# Side chains at an antibody's interface with a BolA-like protein

The surface we are looking at is a mostly helical patch of a BolA-like protein from Protostomia, where charged side chains lie among hydrophobic ones. The binder covering it was an antibody Fv.

Target: MQAAIENKLKSLNPAHLDIKDFSDGCGAKFDVFIVSDVFNGKPLLERHRMVNGILSEEIPSIHALTLKTWTTSQWKSSMTSC

Starting design: VH: QVQLQESGPGLVKPSETLSLTCTVSGFISPYQFLHWVRQAPGKGLEWLGVIDKSGMTDYNTPFTSRLTISVDTSKNQFSLKLSSVTAADTAVYYCAREDNGGLSHWGQGTLVTVSS VL: EIVLTQSPDFQSVTPKEKVTITCRASQSVLRFLHWYQQKPDQSPKLLIKHASRLLSGIPSRFSGSGSGTDFTLTINSLEAEDAATYYCQQDFLSPHTFGQGTKLEIK

Binder residues are marked HC or LC, for heavy or light chain, and unmarked residues are the target's. Numbering runs sequentially along each chain rather than by an antibody scheme. All structures and outcomes here were computed, and none was tested experimentally. Each trial was compared with the working design, the best up to that point.

## Trial 1: LC H96N

The LC H96N variant, modelled with the target, seemed a far weaker binder. In CDR-L3, the histidine had hydrogen-bonded to both Glu46 and Arg49 of the target. With asparagine, perhaps too short to bridge them, the antibody could not be placed reliably.

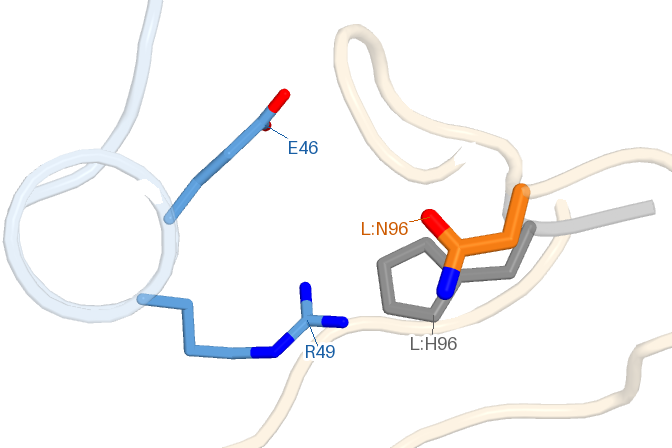
LC H96N, with the old side chain in gray, the new one in orange, and target Glu46 and Arg49 in blue. These views use one predicted model apiece and draw its polar contacts as dashes; the text counts only contacts that most of the models share.

## Trial 2: HC F33L

Next came HC F33L, and the predicted outcome for binding was a large decline. This CDR-H1 phenylalanine had rested against Leu45 and Arg49. Leucine gave no dependable complex, suggesting that hydrophobicity could not stand in for a flat ring.

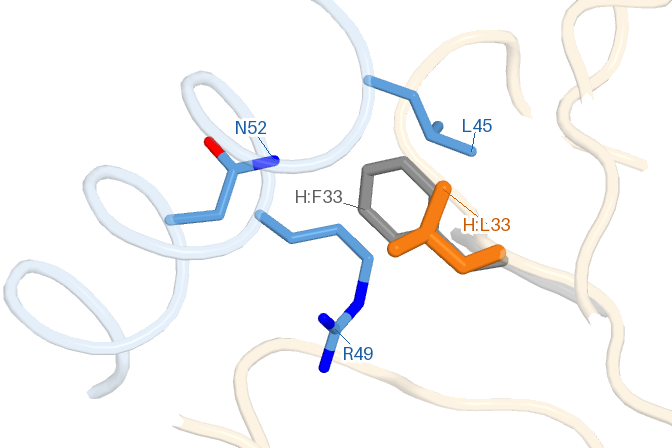
HC F33L, laid onto the earlier pose, beside target Leu45, Arg49 and Asn52.

## Trial 3: HC E98W

The HC E98W variant was expected to bind far less strongly. The CDR-H3 glutamate had formed a salt bridge with Arg49. Tryptophan removed the charge and added bulk, and either could explain why no convincing binding mode emerged.

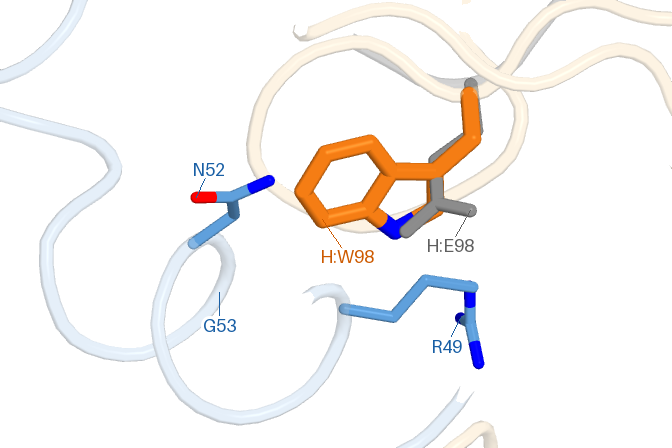
HC E98W, superimposed on the earlier pose, with target Arg49, Asn52 and Gly53.

## Trial 4: HC F33Y

Modelled in the complex, HC F33Y appeared a stronger binder. The ring eased away from Leu45 but stayed against Arg49, and the residue gained a hydrogen bond to Asn52. The added hydroxyl plausibly supplied a polar anchor while preserving the aromatic face. This became the working design.

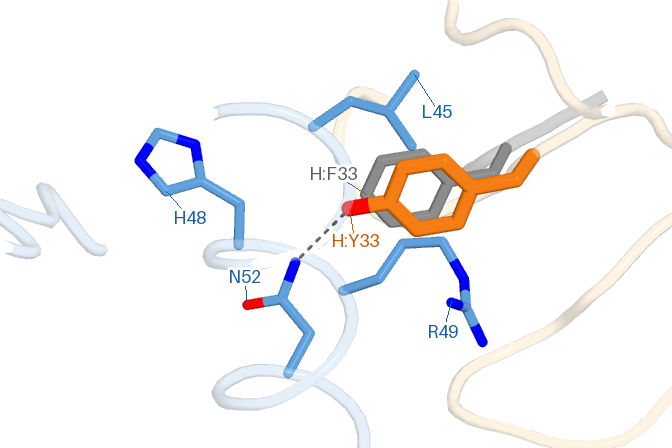
HC F33Y among target Leu45, His48, Arg49 and Asn52.

## Trial 5: HC D58K

The binder then received HC D58K, and predicted binding hardly changed. The CDR-H2 aspartate had sat against the like-charged Glu46, whereas lysine only grazed Pro43, Leu45 and Glu46. Any relief from repulsion may have been offset elsewhere, since packing was both gained and lost, and LC Arg53 neared the like-charged Lys8. Aspartate stayed.

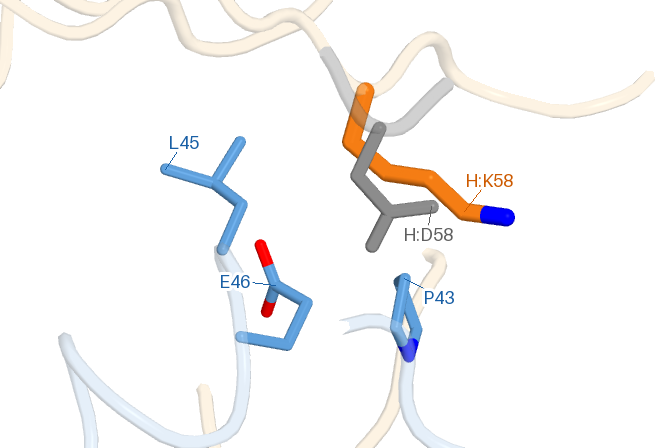
HC D58K near target Pro43, Leu45 and Glu46.

## Trial 6: HC T57S

By prediction, HC T57S probably bound about as strongly as the working design. Threonine and serine both merely brushed Leu45, so the lost methyl group presumably mattered little. Although HC Tyr33 picked up contact with Leu45, the replacement was not kept.

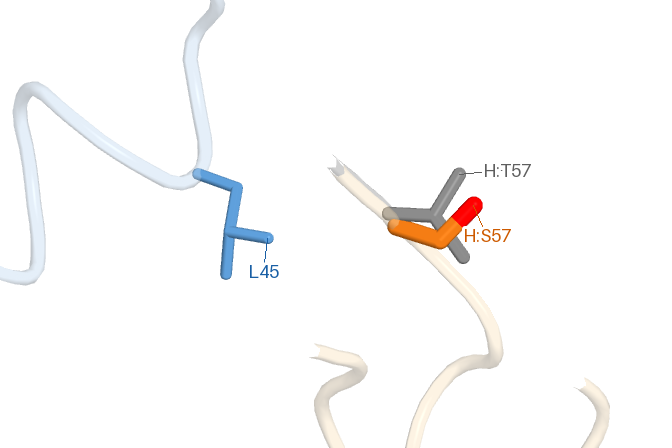
HC T57S beside target Leu45.

## Trial 7: HC E98R

In the modelled complex, HC E98R looked a weaker binder. The salt bridge to Arg49 disappeared, and the antibody sat differently, with the new arginine paired to Glu46 and close to the positive Lys42. Together with the tryptophan result, this suggested that the position needed an acid facing Arg49.

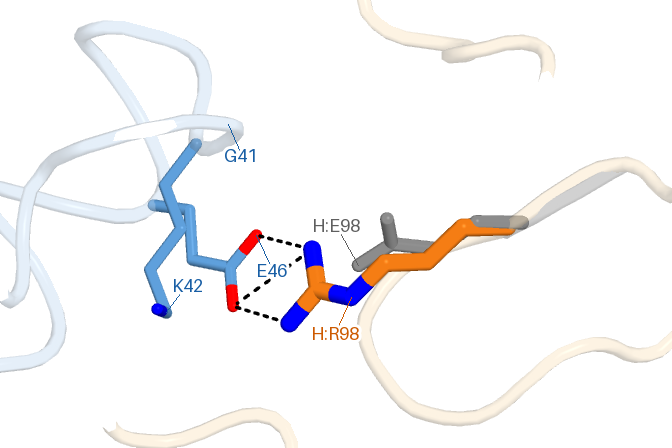
HC E98R, with the old binder laid onto the new pose, near target Gly41, Lys42 and Glu46.

## Trial 8: HC M56V

With HC M56V, the computed outcome for binding was essentially no change. The CDR-H2 methionine had reached both Leu44 and Leu45, while the shorter valine reached only Leu45. The Leu44 contact therefore looked dispensable, but methionine remained.

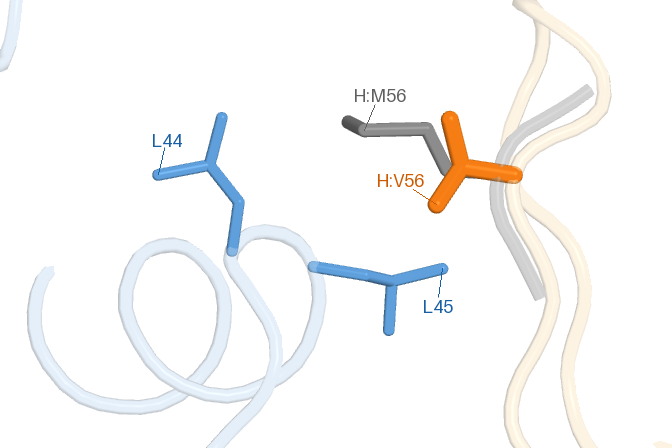
HC M56V with target Leu44 and Leu45.

## Trial 9: LC H96W

The LC H96W variant was predicted to bind much less strongly. Where histidine had linked Glu46 and Arg49, tryptophan left the antibody's placement uncertain. Its larger ring may have crowded the site, and it lacks histidine's hydrogen-bond-accepting nitrogen.

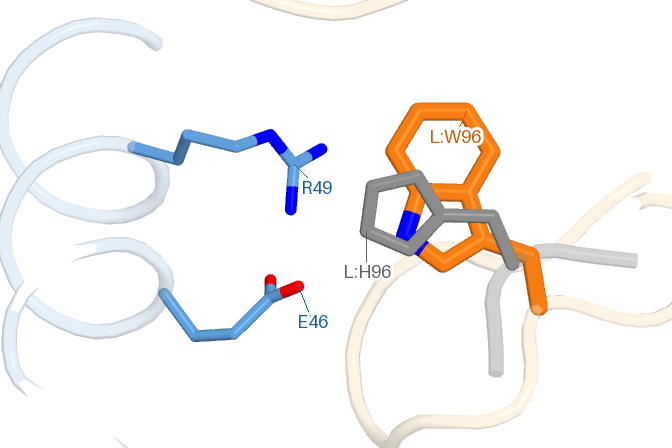
LC H96W beside target Glu46 and Arg49.

## Trial 10: LC H96D

LC H96D, modelled with the target, was seemingly a weaker binder. Aspartate traded histidine's hydrogen bonds for a salt bridge with Arg49, and LC Ser94 gained a backbone hydrogen bond with Glu46. However, HC Glu98 and LC Asp91 lost their packing against Arg49, as did HC Asp58 against Glu46. Another acid may have unsettled an already acidic cluster.

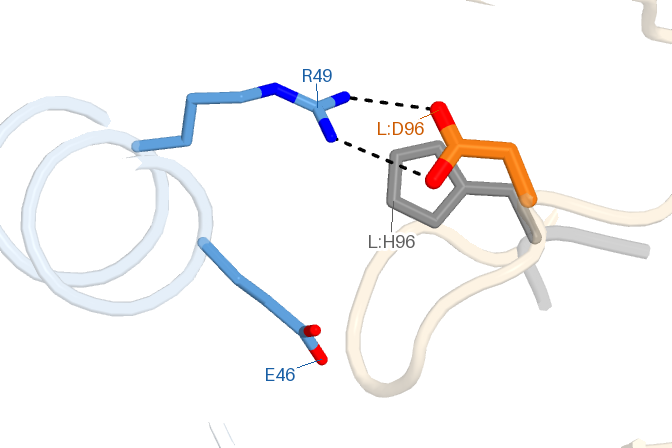
LC H96D with target Glu46 and Arg49.

## Trial 11: HC M56L

The next replacement was HC M56L, which left predicted binding about level. Like valine, leucine held Leu45 and gave up Leu44, so several hydrophobic shapes apparently served here. The working design was unchanged.

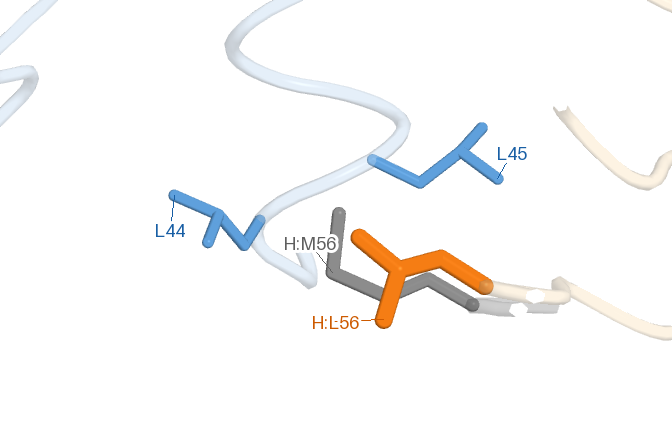
HC M56L near target Leu44 and Leu45.

## Trial 12: LC R31F

The LC R31F variant was expected to bind more strongly. This CDR-L1 arginine had found no lasting partner, whereas phenylalanine settled against Ser11 and Ile54. HC Tyr33 also gained contact with Leu45, LC Phe32 reached Leu12, and LC Arg53 formed a salt bridge with Glu57, though LC Phe92 left Val38. The benefit may have come from both the ring's packing and these adjustments. The replacement was carried forward.

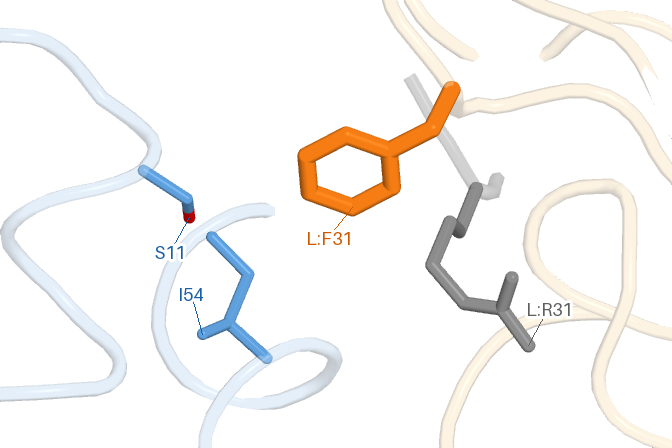
LC R31F beside target Ser11 and Ile54.

## Trial 13: HC Y33R

Once modelled, HC Y33R seemed a far weaker binder. Tyrosine had touched Leu45 and Arg49 and hydrogen-bonded to Asn52, but arginine yielded no trustworthy arrangement. Losing the ring and bringing a positive charge toward Arg49 were both likely costs.

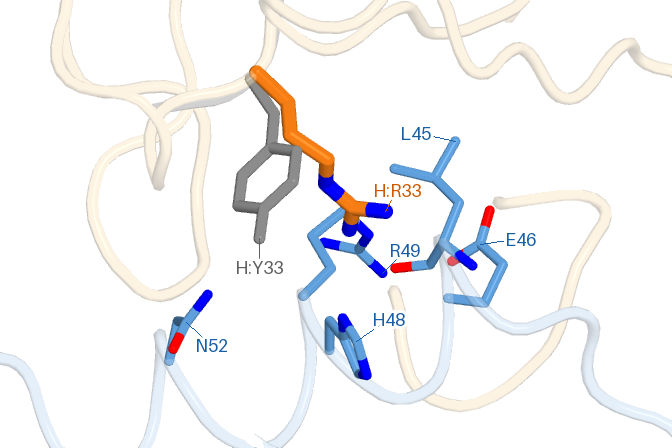
HC Y33R, laid onto the earlier pose, among target Leu45, Glu46, His48, Arg49 and Asn52.

## Trial 14: LC F92I

A change was made in CDR-L3, LC F92I, and predicted binding declined. Isoleucine preserved the backbone hydrogen bond with Lys42 and the contact with Met50, but lost the ring's packing against Lys42. The broader phenylalanine probably covered this patch more fully.

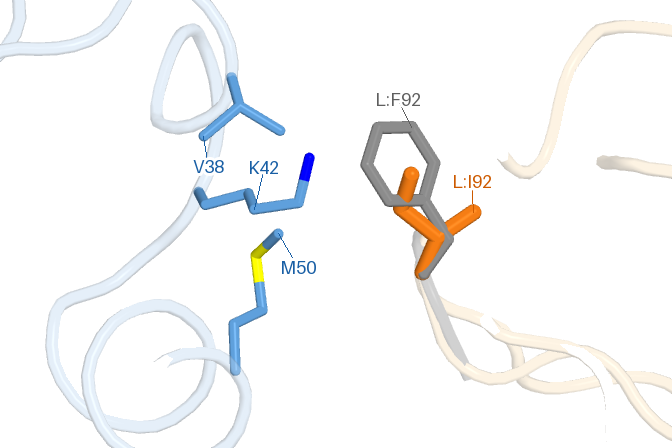
LC F92I with target Val38, Lys42 and Met50.

## Trial 15: HC N100G

By prediction, HC N100G probably bound more strongly. The CDR-H3 asparagine had leaned on Ser56, while glycine scarcely reached Gly53 or Ser56. These contacts did not explain the gain, though glycine may have let the loop sit more comfortably. It joined the working design.

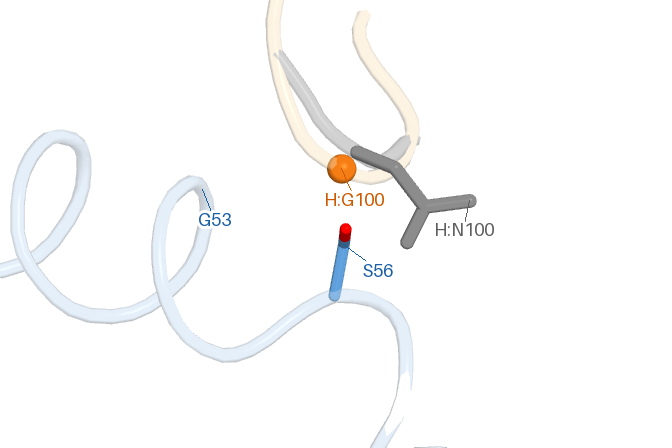
HC N100G near target Gly53 and Ser56.

## Trial 16: LC F31Y

The LC F31Y variant, modelled in the complex, seemed no different as a binder. Tyrosine stayed against Ser11 and added a hydrogen bond to it, but lost contact with Ile54. The exchange was apparently even, and phenylalanine was retained.

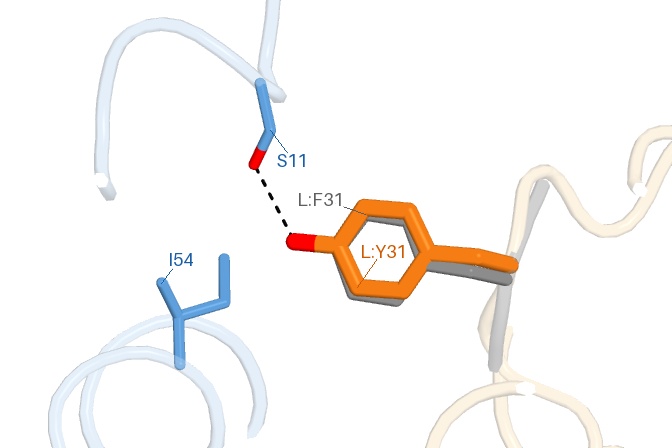
LC F31Y beside target Ser11 and Ile54.

## What this target wanted

The best design carried HC F33Y + HC N100G + LC R31F. Its interface was modelled with confidence, and its predicted binding was far better than the start's.

Final design: VH: QVQLQESGPGLVKPSETLSLTCTVSGFISPYQYLHWVRQAPGKGLEWLGVIDKSGMTDYNTPFTSRLTISVDTSKNQFSLKLSSVTAADTAVYYCAREDGGGLSHWGQGTLVTVSS VL: EIVLTQSPDFQSVTPKEKVTITCRASQSVLFFLHWYQQKPDQSPKLLIKHASRLLSGIPSRFSGSGSGTDFTLTINSLEAEDAATYYCQQDFLSPHTFGQGTKLEIK

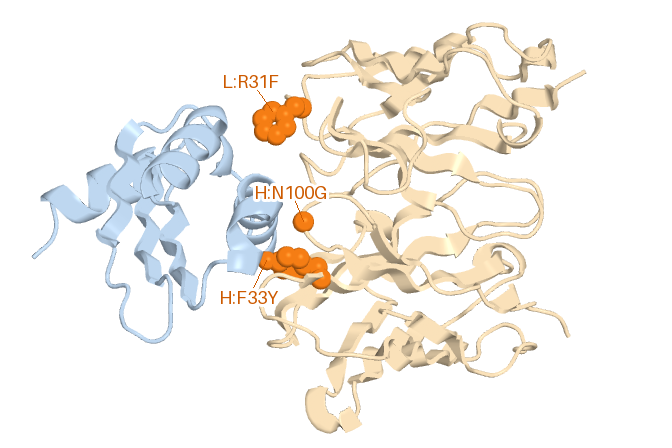
The whole final complex, with the target in pale blue, the binder in pale orange, and HC F33Y + HC N100G + LC R31F as orange spheres.

The predictions favored a binder organized around target Arg49, with the acids HC Glu98 and LC Asp91 forming salt bridges to it and LC His96 linking it with Glu46. Around that polar center they favored aromatic rings: tyrosine at HC 33 for Leu45, Arg49 and Asn52, phenylalanine at LC 92 for Met50, and phenylalanine or tyrosine at LC 31 for Ser11. Glycine was preferred to asparagine at HC 100, while HC 56 to 58 tolerated every replacement tried.

The predictions argued against giving up the rings at HC 33 or LC 92, putting a bulky or positive residue at HC 98, and exchanging LC His96 for a smaller or larger side chain, even one that offered a new salt bridge.